# Antibody designs against a PIN-domain protein

The target was a predicted nucleic acid-binding protein from Bacillota that contains a PIN domain.

Target sequence: MTKVLVNSTPIIGLSMIGKLSLLTDLFDDVLVPEAVFYEIIHDHTSKSHGKQELLEFIDKGTFQLYRVENSPMVQKLYGKLHEGELEVIVGAKELNVPYVIIDEKAARTLSKTFMLTPIGTLGILLLAKKKGKIEALKPILDELKECNFHVSKSLHYKVLHQAGELR

Starting antibody Fv, numbered sequentially along each chain: VH: EVQLVESGGGLVQPGGSLRLSCAASGFDGPIKNMHWVRQAPGKGLEWVASIQVDLSSTSYADSVKGRFTISADTSKNTAYLQMNSLRAEDTAVYYCARSLDLIRPDGDNIVVLKYWGQGTLVTVSS VL: DIQMTQSPSSLSASVGDRVTITCRASQSIGNDLAWYQQKPGKAPKLLIYSAYRLASGVPSRFSGSRSGTDFTLTISSLQPEDFATYYCQQDEGLGRATFGQGTKVEIK

Modelled complex:
Amino acid sequence: MTKVLVNSTPIIGLSMIGKLSLLTDLFDDVLVPEAVFYEIIHDHTSKSHGKQELLEFIDKGTFQLYRVENSPMVQKLYGKLHEGELEVIVGAKELNVPYVIIDEKAARTLSKTFMLTPIGTLGILLLAKKKGKIEALKPILDELKECNFHVSKSLHYKVLHQAGELR
Amino acid sequence: EVQLVESGGGLVQPGGSLRLSCAASGFDGPIKNMHWVRQAPGKGLEWVASIQVDLSSTSYADSVKGRFTISADTSKNTAYLQMNSLRAEDTAVYYCARSLDLIRPDGDNIVVLKYWGQGTLVTVSS
Amino acid sequence: DIQMTQSPSSLSASVGDRVTITCRASQSIGNDLAWYQQKPGKAPKLLIYSAYRLASGVPSRFSGSRSGTDFTLTISSLQPEDFATYYCQQDEGLGRATFGQGTKVEIK
């Protein structure tokens, strides 16, 4: 039984390309911390694509919300990272789970300090290919870039190399 | 679309029995939790009973304990409230409600009643 | 046994007024408090959960706050559709809940 906590950027990114359900293909339970949910649902930008799909997944029970109980730990770390990122890390420790889905570099570094394994949006796509849930990564990566999800040239190369799709 | 639809209300004599149903649709997978909340005419909301299927847990308000039984049939996505030994003070509109799935580390669901049925009237009168 | 004392039981206000409603818990409940709006003949509607967090689709003129065991629902500028009865609700664990007595907000 595999559980995972997920941050806002991976939710938005996967939703942009209609692949949010990949998380339930890869993990038994997908948990969204309260702060992450609140951030996405109350995002004031015109690009609220992940908002509607996340609402639907929570409403249907596809994803669950998670209450972080170690509020002193979250407060102690406040100011170093965004609240949602902290709740993902603290929640993973509370649940004693090894993986967190986080894209932001400082949050990924802190995750490793807590002996967690951070997986980014592109890492999810790689894992999905390795598990046979998608056939090819490149078309999906191109779709992400068309939706203005930032992917550096070095990351683009590295991910396609690991997927065996480099030309 | 998430929907909850109650049925089974009506007129019943004191000491009688009635079974309420709450049909759930639009959710992924089976019912995880369900709550019954009642409202006597002109009065406030009163929590009655809850079931948390994953925890194999049922809870009851003191006013109904021993008389009411909450259950769920996950194959039909339907929850039930069996009401026995009914009294005049049980007269109310009965709502079924489902909590937003907001869980604690131990798996207990924090009660946040986002989804409500339309209510069904139970009248206990001679 | 946690008791919720909601006040006032009713109030009269005009459109545009700032309205506050309070709930007091008899003991500490953390942030495990929700606020609901109910109009006559309708089921309650979730407004606020976790003391502070606005439910999806609820207007931003609604807000929640906490000071110790005192919880406040605020409507910053009352609108015609806000005339209703408001309830707080606490969570006692294992699906148990307790509602406040309700506050009826009426047009002045």

Every structure and outcome here came from computation, and no affinity was measured.

1. Heavy-chain G29K with light-chain L54I gave a predicted gain and became the parent sequence. In CDR-H1, the glycine had made no lasting contact, whereas the lysine grazed target D28, D29, K60, G61 and T62. In CDR-L2, isoleucine lost the leucine's packing and backbone hydrogen bond with target H42. A positive charge near target aspartates may have helped, but neither edit was tested alone.

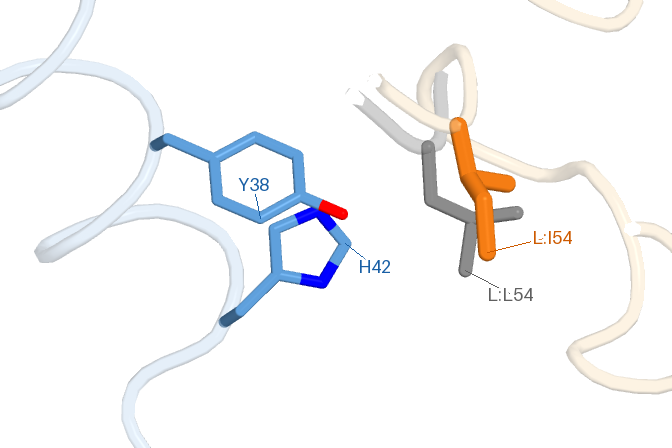
Light-chain L54I near target Y38 and H42, with the old side chain gray, the new one orange and target residues blue. Dashes in these pictures mark polar contacts in a single prediction; some don't hold up in repeat predictions, and the text doesn't count them.

2. Light-chain D32Y was computed to be strongly unfavorable. This CDR-L1 aspartate had formed a salt bridge with target R67, and with tyrosine there the antibody could not be placed reliably. A bulky, neutral ring cannot balance the arginine's charge, which probably contributed. The edit was dropped.

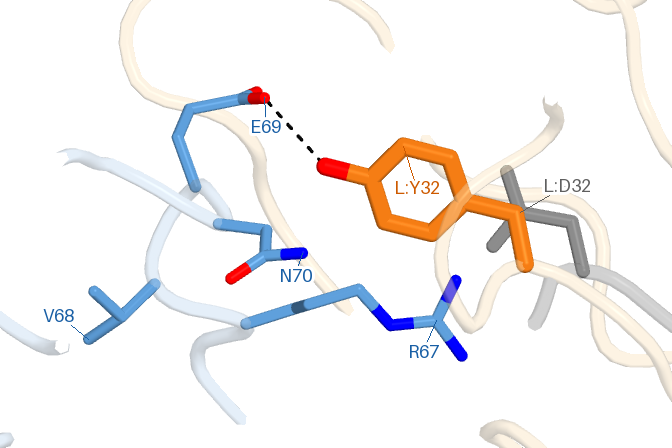
Light-chain D32Y beside target R67, V68, E69 and N70.

3. Light-chain Y52S left predicted affinity about level. Both residues only brushed target Y38, suggesting that this CDR-L2 ring contributed little. The parent sequence kept its tyrosine.

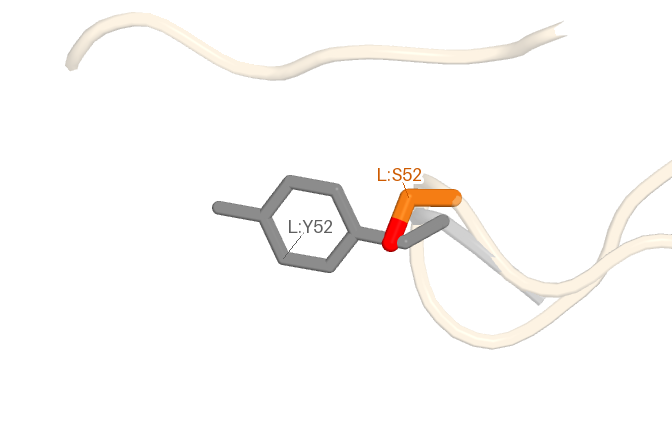
Light-chain Y52S, with no target residue near enough to draw.

4. Heavy-chain G26R, D28N, L100M and Y115E together came out far behind in the prediction and were discarded. Heavy-chain G26 had grazed target K60, while D28 had hydrogen-bonded to K60 and T62. In CDR-H3, L100 had rested on target L65, and Y115 had hydrogen-bonded to D59. Arginine near K60 and glutamate near D59 could both cause repulsion, but no dependable structure emerged and no edit could be singled out.

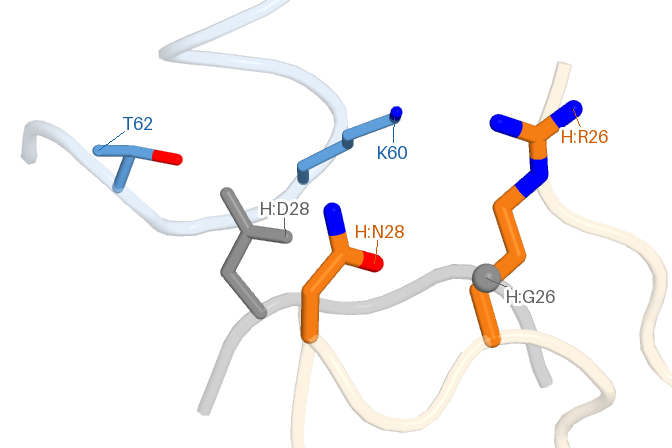
Heavy-chain D28N and G26R, overlaid on the parent pose, near target K60 and T62.

5. With heavy-chain L102Y and light-chain S56D, predicted affinity was much lower, and neither edit was kept. The CDR-H3 leucine had nestled against target E34, L65, Y66 and R67, while the CDR-L2 serine had skimmed L55. Tyrosine's hydroxyl or aspartate's charge may have suited these surroundings poorly, though the binding mode was too uncertain to tell.

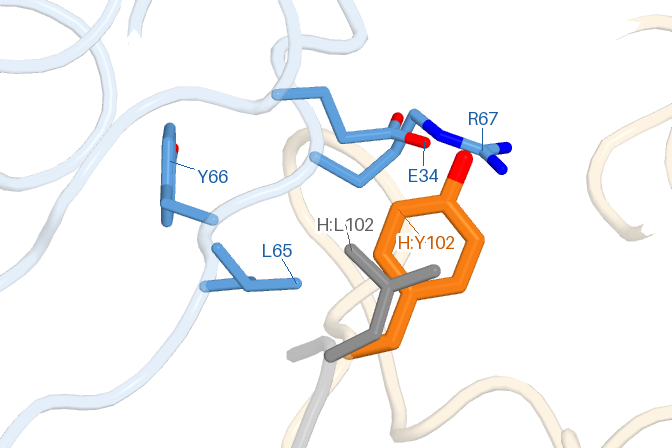
Heavy-chain L102Y, overlaid on the parent pose, among target E34, L65, Y66 and R67.

6. Light-chain S56L made no appreciable difference to the prediction. Leucine turned the serine's glancing contact with target L55 into hydrophobic packing, but that evidently brought no net benefit. Serine stayed.

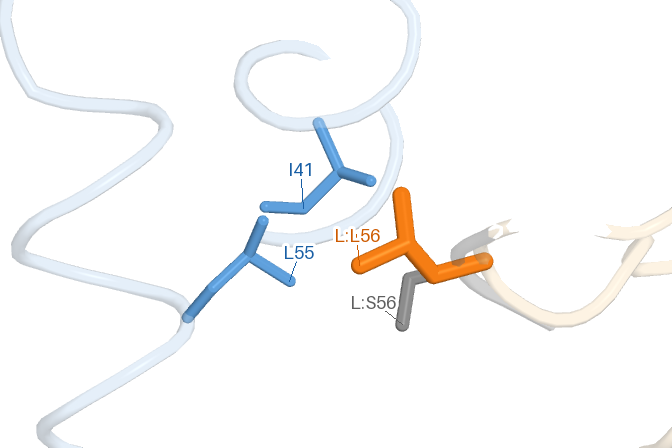
Light-chain S56L beside target I41 and L55.

7. Heavy-chain L100F, D101W and P105Q with light-chain D32L produced a large predicted loss and were set aside. The phenylalanine reached target I58 as well as L65. The tryptophan kept the backbone pairing with L65 but traded Q64 for I58 and G61. The glutamine held target E94 while losing proline's packing on Y66 and E69, and the leucine gave up the salt bridge to R67. That last loss echoed design 2, although any of the edits could have contributed.

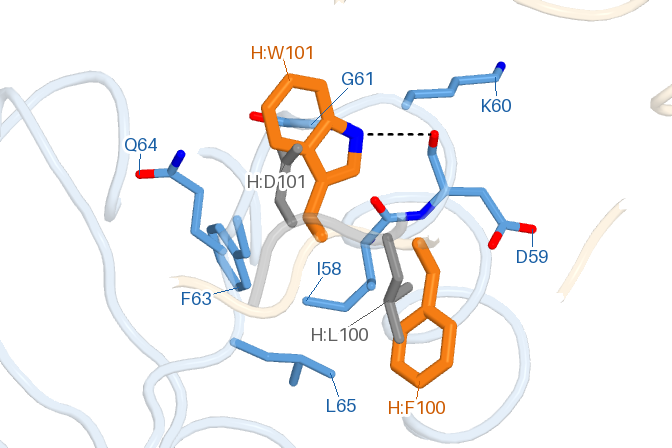
Heavy-chain D101W and L100F near target I58, G61, Q64 and L65.

8. The design carrying heavy-chain F27M and L102P was expected to be a much weaker binder and was not retained. The phenylalanine had lain against target K60, and the leucine had sat between residues whose backbones paired with target L65 and R67. Proline could distort that strand-like stretch, but no trustworthy structure was obtained, and F27M might have shared the blame.

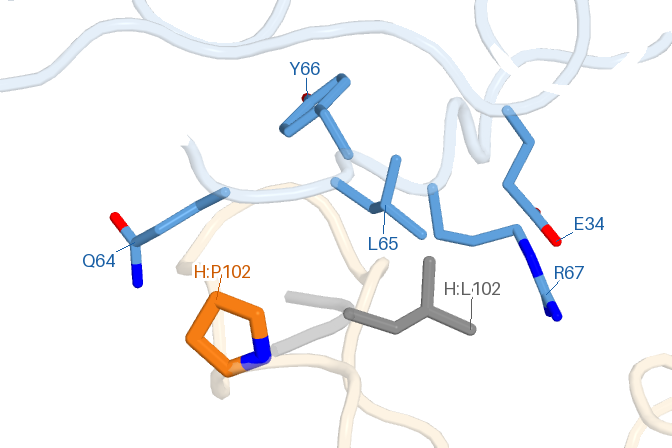
Heavy-chain L102P, overlaid on the parent pose, near target E34, L65, Y66 and R67.

9. For heavy-chain K29R, the prediction was essentially unchanged. Where lysine had made only light contact, arginine formed a salt bridge with target D29 and hydrogen bonds to the backbone of D28 and G61. Elsewhere, light-chain I54 settled against target H42, and heavy-chain R104 approached the like-charged R67. Either basic residue seemed adequate, and lysine remained.

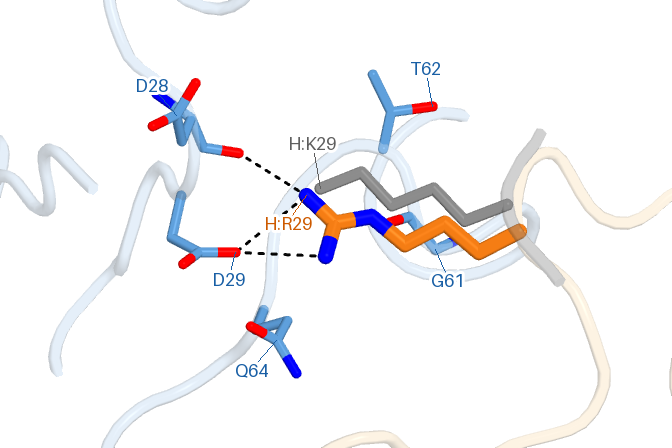
Heavy-chain K29R near target D28, D29, G61, T62 and Q64.

10. Heavy-chain P105Q with light-chain D32N was computed to be unfavorable, so the parent sequence stood. Glutamine made backbone-mediated hydrogen bonds with target E69 and E94 but left Y66, and asparagine reduced the R67 salt bridge to a hydrogen bond. Light-chain R53 gained a salt bridge to target E83, while heavy-chain R104 lost its own to E69. The new polar contacts apparently did not repay the losses.

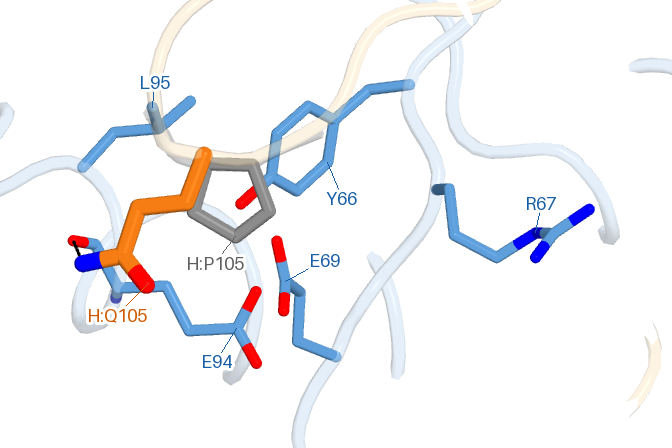
Heavy-chain P105Q near target Y66, R67, E69, E94 and L95.

11. Predicted affinity was far lower with heavy-chain G26A and D28G, which were both dropped. Neither position kept a stable contact, the hydrogen bonds from heavy-chain D28 to target K60 and T62 disappeared, and the antibody shifted on the target. The aspartate may have anchored CDR-H1, but here, as in design 4, heavy-chain G26 changed too.

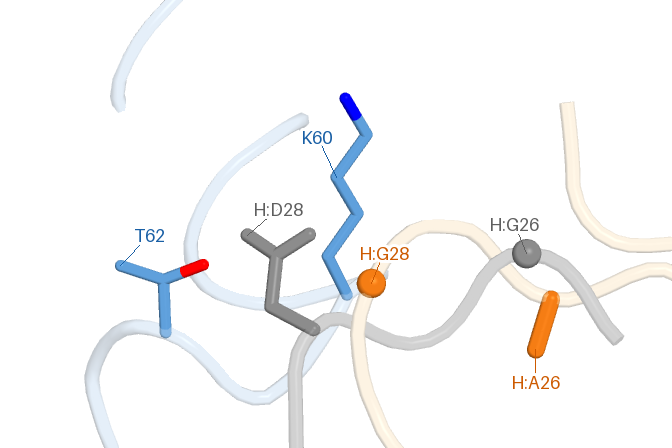
Heavy-chain D28G and G26A near target K60 and T62.

12. Heavy-chain R104N caused a large predicted loss. This CDR-H3 arginine had formed a salt bridge with target E69, whereas the shorter, neutral asparagine only brushed Y66 and R67. Heavy-chain D101 gained a hydrogen bond to target Q64, and heavy-chain F27 slipped off K60. The missing charge pair was the likeliest cause, and arginine was retained.

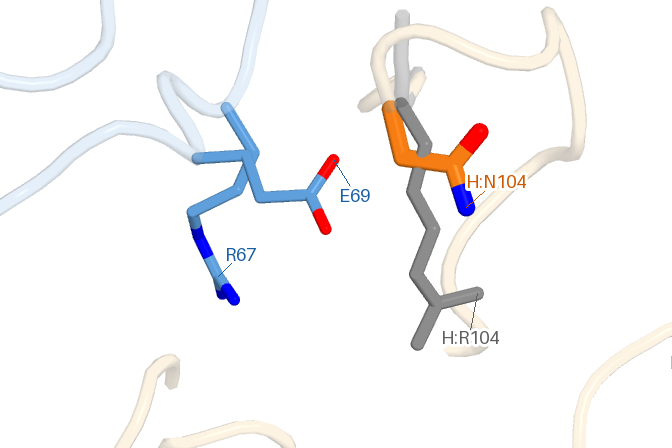
Heavy-chain R104N beside target R67 and E69.

13. Heavy-chain S99A and L102F with light-chain R53Y and L94G came out ahead in the prediction and formed the new parent sequence. The phenylalanine packed on target E34, L65 and R67, so a ring could fit there despite design 5. The tyrosine replaced arginine's salt bridge to E34 with a hydrogen bond and still lay against Y38. Heavy-chain 99 and light-chain 94 had no lasting target contact before or after. Heavy-chain K29 and K32 gained salt bridges to target D29, while heavy-chain F27 and L100 lost packing and Y115 lost its hydrogen bond. The credit could not be divided among the edits.

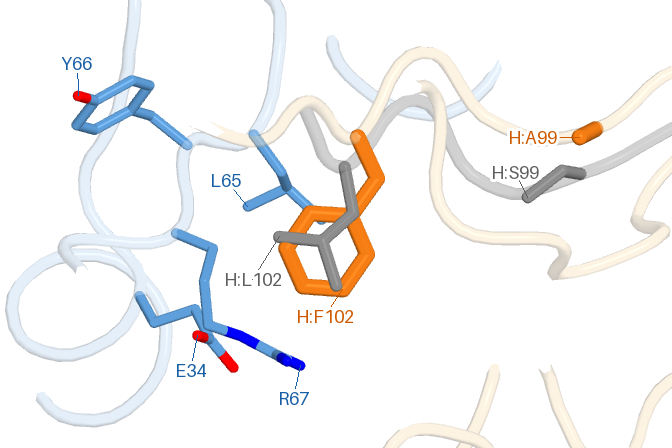
Heavy-chain L102F and S99A, shown with target E34, L65, Y66 and R67.

14. With heavy-chain D106N, the design was expected to be a stronger binder, and the edit was carried forward. Neither residue at this CDR-H3 position touched the target consistently, so contacts did not explain the result. Removing a negative charge from a loop that lay by target E69 and E94 was one possible reason.

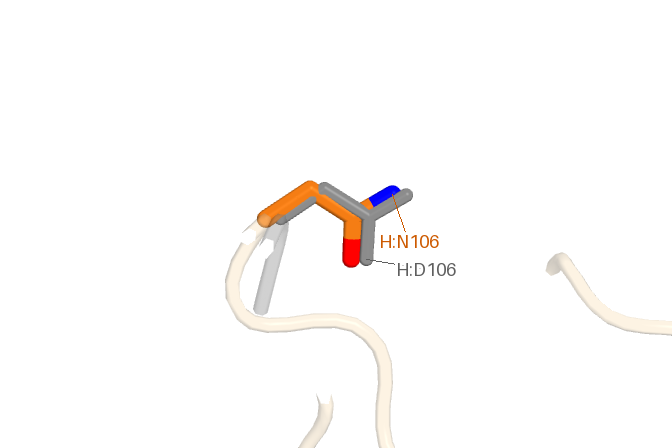
Heavy-chain D106N, with no target residue within drawing range.

15. Heavy-chain I110R with light-chain Y49I came out behind in the prediction and was not adopted. Like the CDR-H3 isoleucine, arginine packed on target R67, adding a salt bridge to E34 but placing like charges together. In the light-chain framework, isoleucine lost the tyrosine's packing on target F37. Light-chain S50 replaced Y53 in hydrogen-bonding to E34, and heavy-chain K32 lost its bridge to D29. Repulsion and lost aromatic packing may both have mattered.

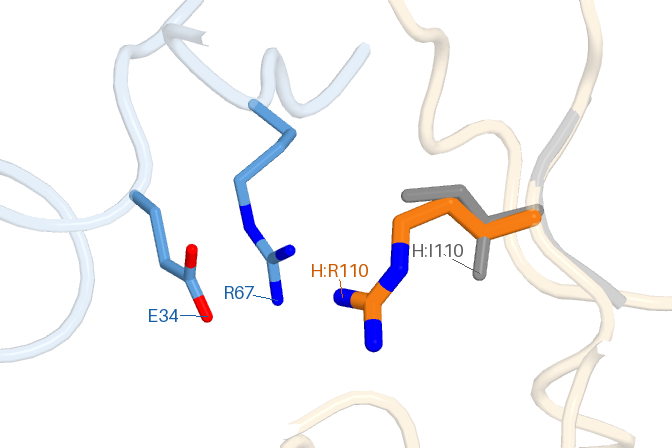
Heavy-chain I110R beside target E34 and R67.

The best overall was design 14, predicted to bind far better than the start, with a confidently modelled interface. It carried heavy-chain G29K, S99A, L102F and D106N, and light-chain R53Y, L54I and L94G.

Final sequence: VH: EVQLVESGGGLVQPGGSLRLSCAASGFDKPIKNMHWVRQAPGKGLEWVASIQVDLSSTSYADSVKGRFTISADTSKNTAYLQMNSLRAEDTAVYYCARALDFIRPNGDNIVVLKYWGQGTLVTVSS VL: DIQMTQSPSSLSASVGDRVTITCRASQSIGNDLAWYQQKPGKAPKLLIYSAYYIASGVPSRFSGSRSGTDFTLTISSLQPEDFATYYCQQDEGGGRATFGQGTKVEIK

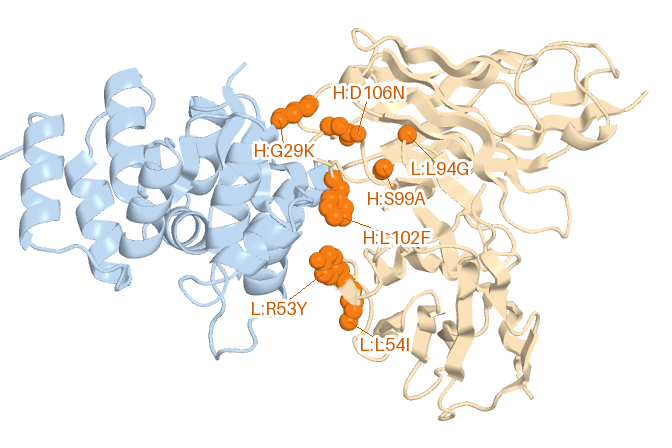
The whole final complex, with the target pale blue, the antibody pale orange and side chains that differ from the start as orange spheres.

The predictions favored an interface built on backbone pairing of heavy-chain D101 and I103 with target L65 and R67, supported by nonpolar side chains: phenylalanine or leucine at heavy-chain 102, proline at 105 and isoleucine at 110. The clearest charge preferences were aspartate at light-chain 32, facing target R67, and arginine at heavy-chain 104, facing E69. Neutral asparagine was preferred to aspartate at heavy-chain 106.

On evidence mostly from combined edits, the predictions also favored heavy-chain F27 and D28 at target K60 and T62, a basic heavy-chain 29 near target D29, and heavy-chain Y115 on D59. Tyrosines at light-chain 49 and 53 suited the target helix bearing E34, F37 and Y38. Serine at light-chain 52 and leucine at 56 made little difference. The predictions argued most clearly against removing the charge at light-chain 32 or heavy-chain 104 and, more tentatively, against stripping heavy-chain D28, putting proline or tyrosine at heavy-chain 102, or adding positive charge beside target R67.